Scientist: The target is the ferredoxin subunit of a non-heme iron oxygenase from Pseudomonadota, and the binder is a nanobody.

Target sequence: MDWKLVTSCNKVTPDSPFAYTEGDKKIALYKVDESYYATDNVCPHAYALMTDGFVEGDQVECPLHGAIFHIPTGKCLGPPADSDLTTYPVKVVDDKIYIFI

Starting nanobody: EVQLLESGGGLVQPGGSLRLSCAASGRTSSIVAMAWFRQAPGKERELVSEILGDTIIIYADSVKGRFTISRDNSKNTLYLQMNSLKPEDTAVYYCNAQLADGSGLIDYWGQGTLVTVSS

Computed backbone of the complex, before any changes:
Amino acid sequence: MDWKLVTSCNKVTPDSPFAYTEGDKKIALYKVDESYYATDNVCPHAYALMTDGFVEGDQVECPLHGAIFHIPTGKCLGPPADSDLTTYPVKVVDDKIYIFI
Amino acid sequence: EVQLLESGGGLVQPGGSLRLSCAASGRTSSIVAMAWFRQAPGKERELVSEILGDTIIIYADSVKGRFTISRDNSKNTLYLQMNSLKPEDTAVYYCNAQLADGSGLIDYWGQGTLVTVSS
Repeated sequence: MDWKLVTSCNKVTPDSPFAYTEGDKKIALYKVDESYYATDNVCPHAYALMTDGFVEGDQVECPLHGAIFHIPTGKCLGPPADSDLTTYPVKVVDDKIYIFI
Repeated sequence: EVQLLESGGGLVQPGGSLRLSCAASGRTSSIVAMAWFRQAPGKERELVSEILGDTIIIYADSVKGRFTISRDNSKNTLYLQMNSLKPEDTAVYYCNAQLADGSGLIDYWGQGTLVTVSS
């Protein structure tokens, strides 16, 4: 595991989460308030990408069946999903976003 | 599960130099970031410099060009070379190490080492 450069801060806005691929892992990167967060991008309920979904505040909704997750913790907020999204540590250096993966 | 021990603080005249050390022990292979912070009397603790892994380095604007962070993995030791010291650098300097915990980081702190810059 290592710190990986993902993208610049200006590519990630509250209404425009960023999709990133590291090897066989698909990652979603979000801005919530003044902070950045990273989760798995594949919805655990269905074959769909969370970056194609709907973000409101600190929550993201899967585009296929509407499963909702808490972005900072990855926590599933109820059916139809029954498992959490994996989360990754995030740091910002000189307007660049790194994740520990 | 990580212990940090700072050394190298002391009294120095303006324009002088000091080298701080922070010896890490315990689960040091689990450390993902290390940093130096400082706290002057009556002020909040502030970041001085941070190193992510071995290569990604951050400096506070107030110390850029004067301070150099470095790491010796063979000794599990973090260093801060402080040159051109000013009275404004007077503070207790703390070593910090972070371990990953999901999307968060768990902080471990040393006891601190006092740096006094005075004529």

Where does the nanobody sit?

Colleague: On target strand residues W3, K91, V92, V93, Y98 and F100, and loop residues M1, T87 and P89. Numbering runs sequentially along each chain, without an antibody scheme. Every structure and change in binding here is computed, and none is measured.

Scientist: Each mutant is compared with the incumbent, the best design so far. What does G104S do in the nanobody's CDR3, where the glycine grazes target P89?

Colleague: Predicted affinity holds steady, so the starting design stays. The serine finds no lasting contact. Its neighbor S103 trades a hydrogen bond to the target's P72 backbone for one to T87.

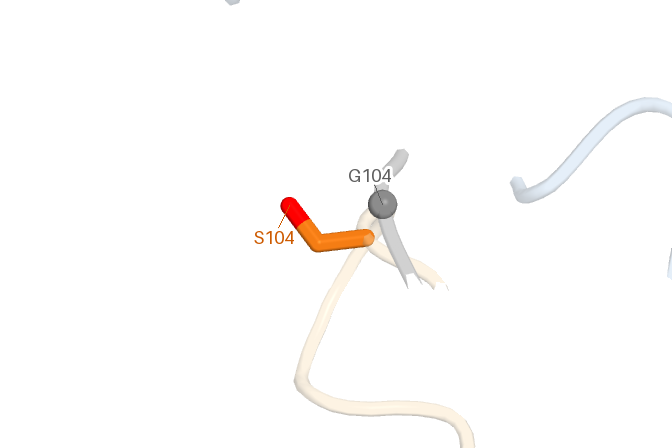
G104S, with no target residue near enough to draw; close-ups show old side chains in gray, new ones in orange and target residues in blue. Throughout, dashed lines are the polar contacts of just the one model drawn; some don't hold up in repeat predictions, and the text doesn't count them.

Scientist: In CDR2, L52 rests against target W3 and K91. What about L52Q?

Colleague: It is expected to be a much weaker binder, and the mutant cannot be placed reliably. A polar amide probably suits the tryptophan ring and the lysine's hydrocarbon stem poorly.

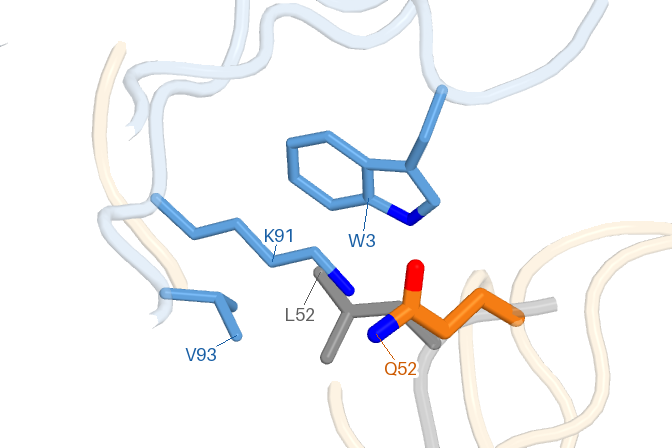
L52Q beside target W3, K91 and V93.

Scientist: Suppose L52W comes with V32Q. In CDR1, V32 touches target W3 and F100, and its backbone hydrogen-bonds to W3.

Colleague: The pair comes out far behind in the prediction, with no dependable binding geometry. Tryptophan may be too bulky, or glutamine too long and polar, but their effects cannot be separated.

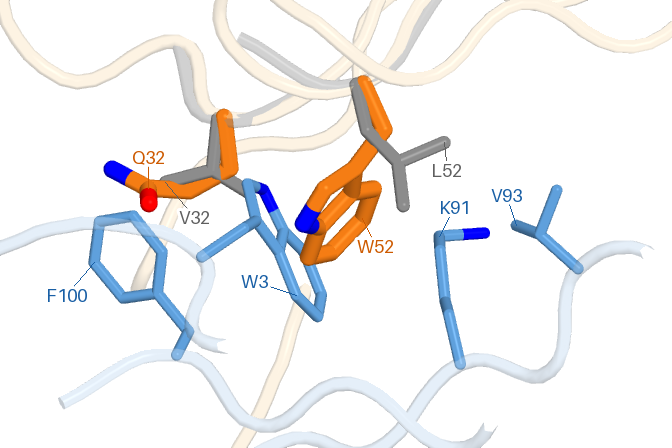
V32Q and L52W laid onto the incumbent's pose, with target W3, K91, V93 and F100.

Scientist: And A33D with I58V? CDR1's A33 brushes target K91, while CDR2's I58 leans on V93.

Colleague: The predicted effect is negative. Yet D33 lies against K91 and forms a salt bridge with it, V58 keeps V93, and the nanobody's L52 reaches V93 too. Those contacts don't explain the loss. Burying an aspartate may cost more than the bridge repays, though the shorter valine could also be responsible.

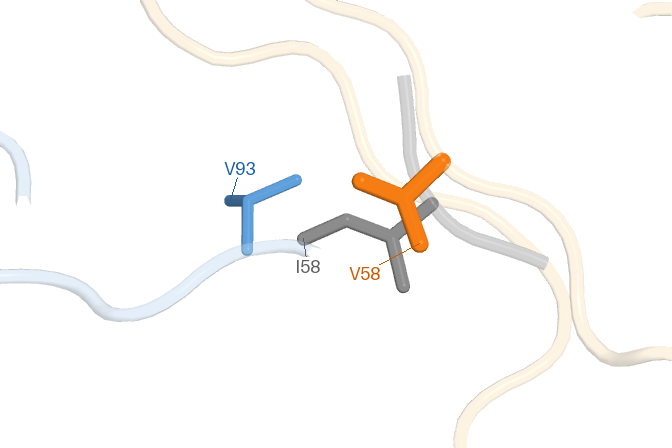
I58V next to target V93.

Scientist: Back at the leucine against target W3 and K91, how does L52M fare?

Colleague: It comes out level in the prediction and is not kept. Methionine holds both contacts and adds V93 and Y98, while the nanobody's L105 shifts from P89 to W3. Set beside glutamine, this suggests that nonpolar character matters more here than extra reach.

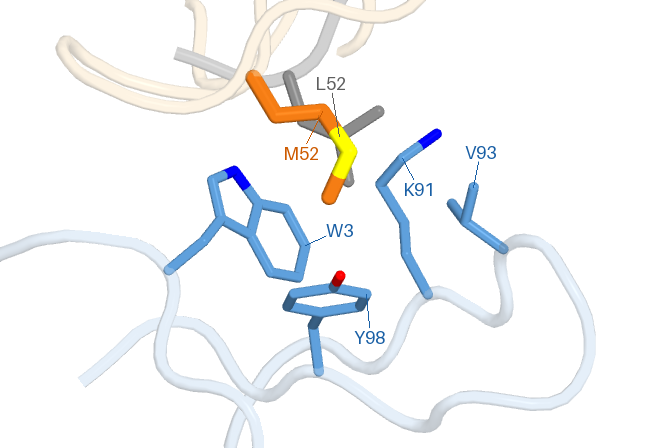
L52M among target W3, K91, V93 and Y98.

Scientist: What about I56P with I57G in CDR2? I56 lies against target Y98, and I57 has no regular partner.

Colleague: That mutant underperforms in silico. Neither new residue holds a contact. The nanobody's L52 picks up Y98, but its D54 ends up near target D2, a like charge. Proline restricts a backbone and glycine loosens it, so either could be reshaping the loop.

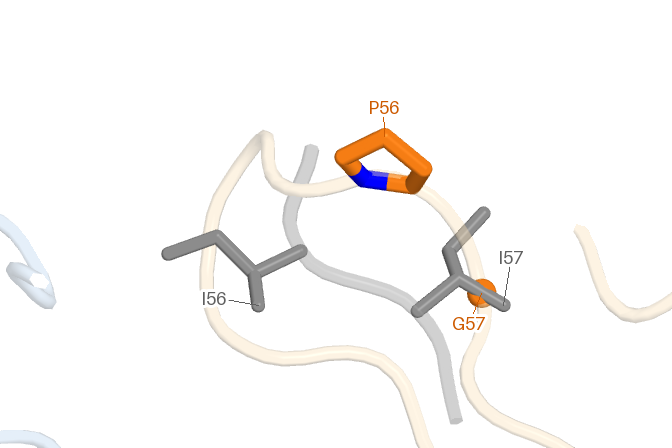
I56P and I57G, with the old binder laid onto the new pose and no target residue near enough to draw.

Scientist: CDR3's L105 sits on target P89 and K91. What happens with L105V?

Colleague: Predicted affinity falls. Valine makes no persistent contact, and the nanobody's S103 stops nestling against T87. The shorter side chain probably cannot reach the surface that leucine covers.

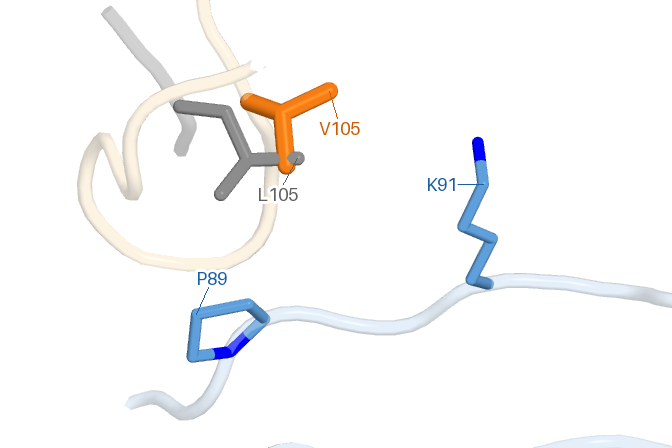
L105V with target P89 and K91.

Scientist: S103 itself touches target T87 and hydrogen-bonds to it through its own backbone, with another bond to the backbone of P72. What does S103T do?

Colleague: The predicted effect is neutral, and the starting design remains the incumbent. Threonine only skims T73 and T87, without those hydrogen bonds, so they seem to contribute little overall.

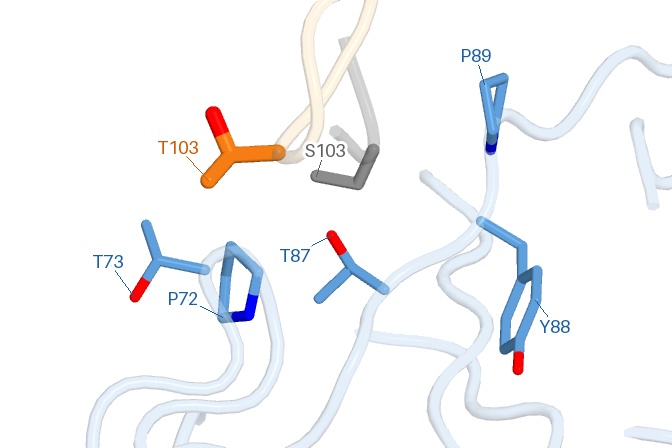
S103T near target P72, T73, T87, Y88 and P89.

Scientist: Take V32A alone, at the valine that meets target W3 and F100.

Colleague: It outperforms in silico and becomes the incumbent. Alanine keeps both contacts and the backbone hydrogen bond to W3. The nanobody's A100 now settles against target F100, and S103 gains a hydrogen bond to T87. A smaller side chain may let the nanobody seat more snugly against the aromatic rings.

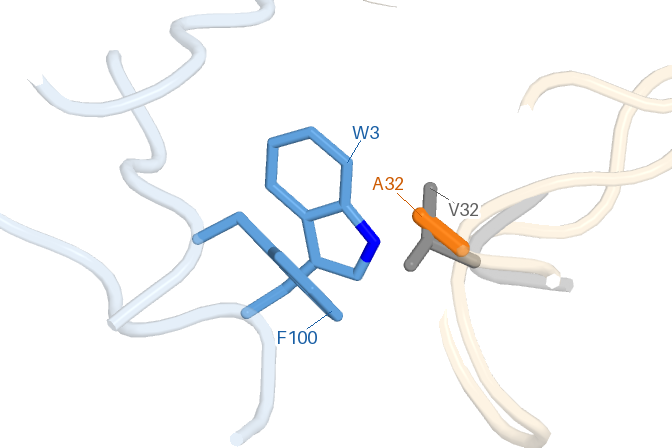
V32A against target W3 and F100.

Scientist: With A32 in place, what about G53Y and A100L? CDR2's G53 lightly touches target W3, and CDR3's A100 contacts target F100.

Colleague: Predicted affinity falls sharply, and no trustworthy arrangement emerges. Both swaps add bulk. A tyrosine replacing glycine could crowd W3 or strain the loop, but neither swap can be singled out.

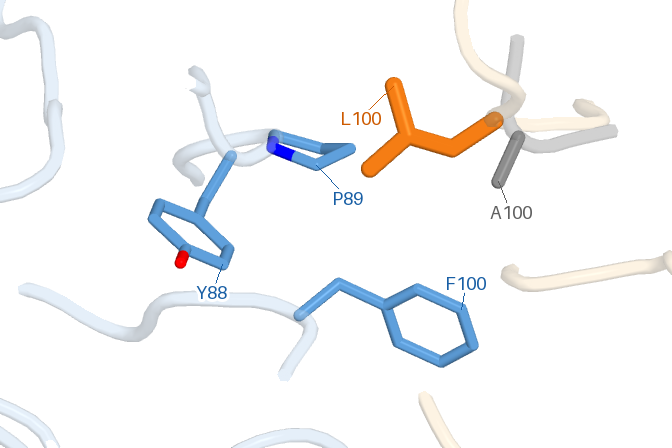
A100L laid onto the incumbent's pose, with target Y88, P89 and F100.

Scientist: How about E50Y with S103V? CDR2's E50 forms a salt bridge with target K91, and S103 touches and hydrogen-bonds to T87.

Colleague: This mutant is expected to be a far weaker binder, and its position on the target is uncertain. Removing the lysine's charged partner is a plausible cause, although the accompanying valine prevents a firm assignment.

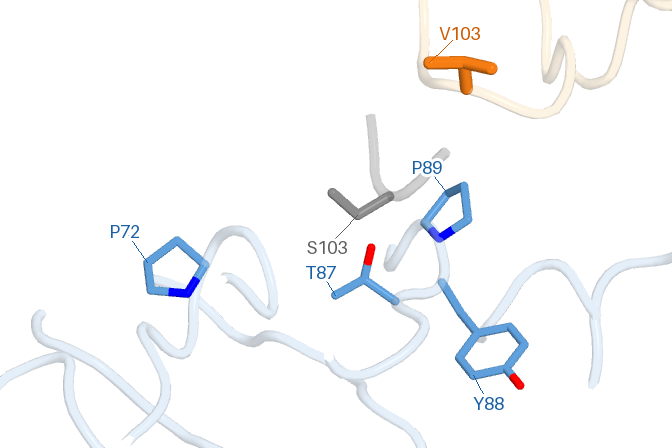
S103V laid onto the incumbent's pose, with target P72, T87, Y88 and P89.

Scientist: What does G104I do to the glycine at the edge of target P89?

Colleague: Predicted affinity is essentially unchanged, so the swap is left behind. Isoleucine has no steady partner, though neighboring L105 regains a contact with K91 that the incumbent lacks. As with serine, the side chain probably points away from the target.

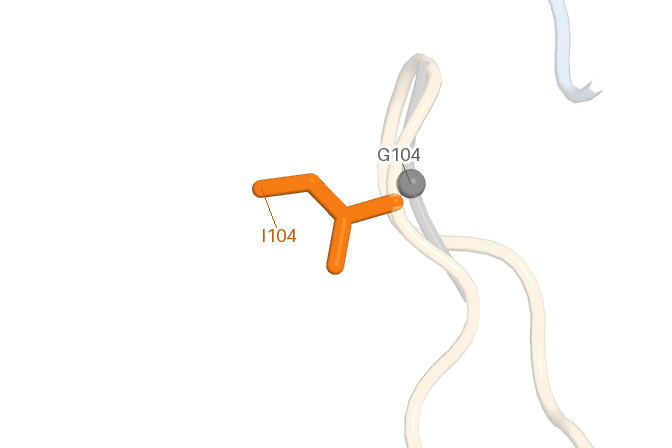
G104I, with no target residue near enough to draw.

Scientist: In the incumbent, I56 lies against both V93 and Y98 of the target. And I56W?

Colleague: It underperforms badly in silico, with no convincing placement. Tryptophan is hydrophobic too, so the likely trouble is shape: its broad, rigid ring may not fit where isoleucine does.

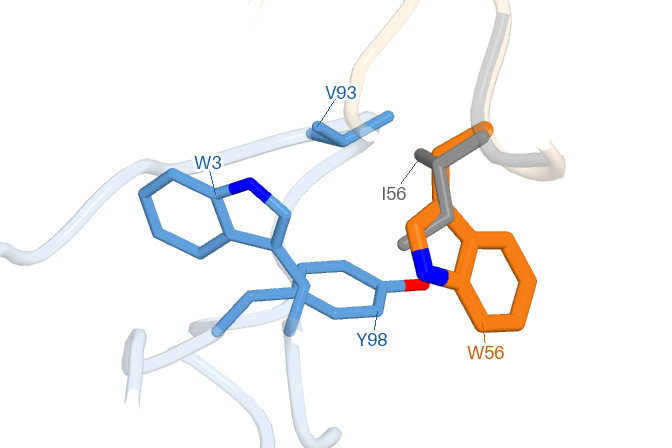
I56W with target W3, V93 and Y98.

Scientist: What about A32T, at the alanine that touches target W3 and F100 and bonds to W3 through its backbone?

Colleague: It comes out behind in the prediction. All those contacts survive, and the nanobody's L105 adds K91, so contacts alone don't account for it. Threonine brings back a valine-like branch and adds a hydroxyl, both of which may be awkward against the rings.

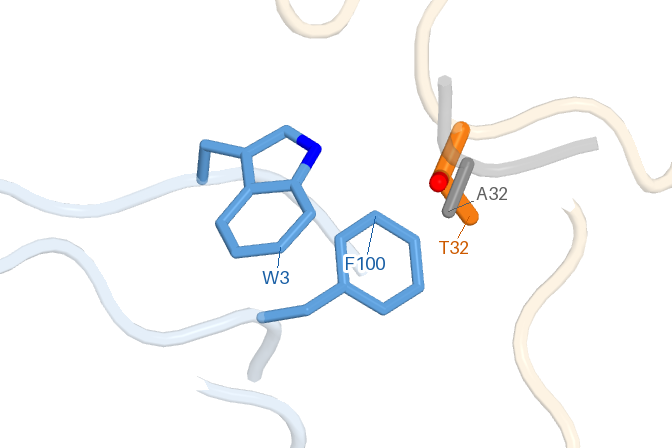
A32T against target W3 and F100.

Scientist: And S103I, replacing the serine that rests on target T87 and hydrogen-bonds to it?

Colleague: It ties with the incumbent in silico and is not adopted. Isoleucine just brushes T87, and the hydrogen bonds disappear. That tolerance hints that E50Y is the more damaging partner of S103V.

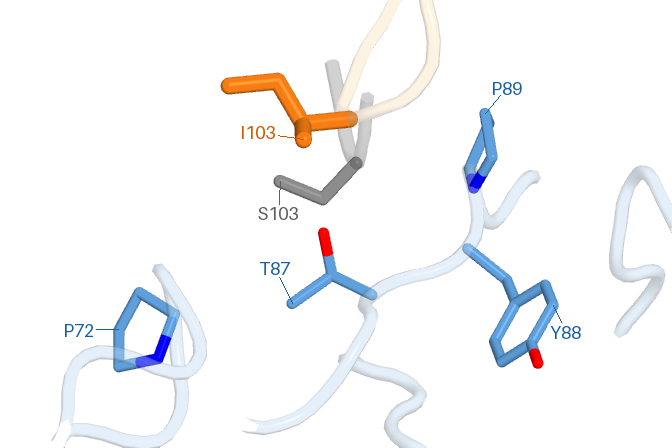
S103I near target P72, T87, Y88 and P89.

Scientist: Consider A32L with L105I. A32 contacts target W3 and F100, and L105 lies on P89.

Colleague: The predicted effect is strongly negative. L32 keeps the alanine's contacts and adds P89, which I105 also touches. Elsewhere, the nanobody's I56 leaves target V93, A100 leaves target F100, and S103 loses its backbone bond to T87. Leucine may wedge the surfaces apart, consistent with the other results at 32, but L105I could contribute.

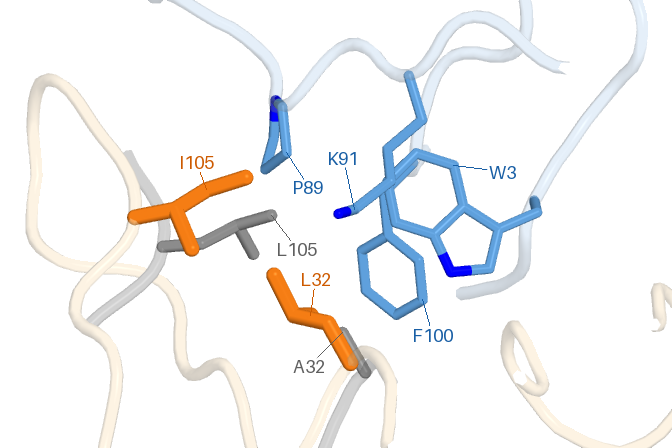
A32L and L105I with target W3, P89, K91 and F100.

Scientist: What about T55S with A100F? CDR2's T55 has no stable contact, and A100 sits against target F100.

Colleague: This mutant is expected to be a stronger binder and takes over as incumbent. The nanobody's new F100 spreads across target M1, P89 and F100. L105 gains W3, while S103 loses its close fit and a hydrogen bond with T87. S55 still has no steady partner, so the ring covering a nonpolar patch is the likelier explanation, although the swaps are only seen together.

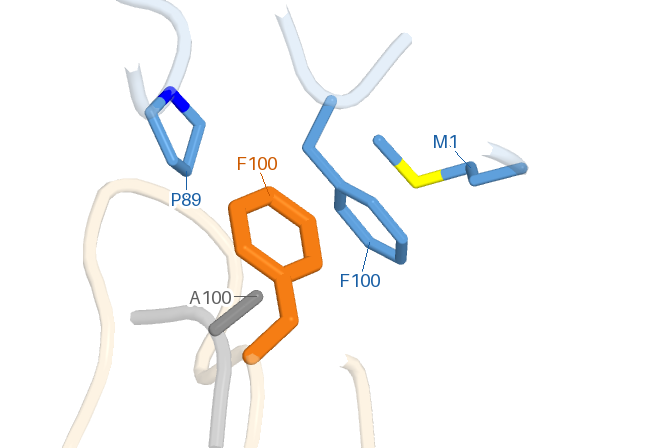
The nanobody's A100F with target M1, P89 and F100.

Scientist: Which design is best overall?

Colleague: The one carrying V32A, T55S and A100F. It comes out far ahead of the start in the prediction, with moderate confidence in the modelled interface.

Its sequence: EVQLLESGGGLVQPGGSLRLSCAASGRTSSIAAMAWFRQAPGKERELVSEILGDSIIIYADSVKGRFTISRDNSKNTLYLQMNSLKPEDTAVYYCNAQLFDGSGLIDYWGQGTLVTVSS

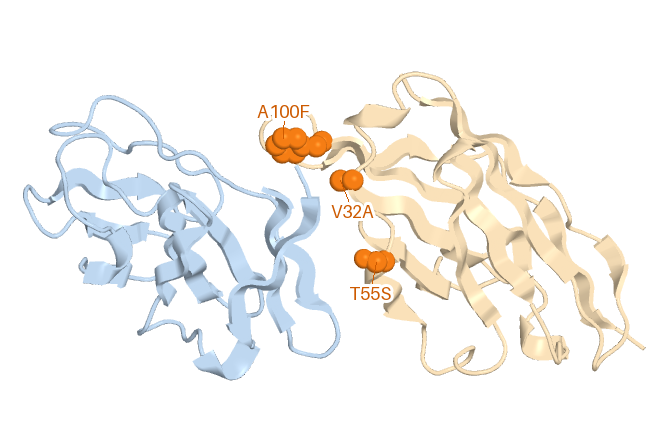
The final complex, with the target in pale blue, the nanobody in pale orange and side chains that differ from the start as orange spheres.

Scientist: So what does this target want from a binder?

Colleague: The predictions favor closely fitted nonpolar side chains, with polar partners for target K91, which takes a salt bridge from the nanobody's E50 and a hydrogen bond from Q98. Nanobody position 32 does best with a small alanine against target W3 and F100, its backbone bonded to W3. Position 52 suits leucine or methionine beside W3 and K91. Isoleucines at 56 and 58 cover target V93 and Y98, and leucine at 105 reaches W3 and P89. Phenylalanine at 100 appears to suit the patch of target M1, P89 and F100, with the caveat that it arrives alongside T55S. Nanobody positions 103 and 104 accept varied side chains without predicted gain.

The predictions argue against glutamine at 52, tryptophan at 56, shortening 105 to valine and enlarging the alanine at 32. Less directly, they discourage removing the charge at 50. Extra contacts, even a new salt bridge, are no guarantee of better predicted binding.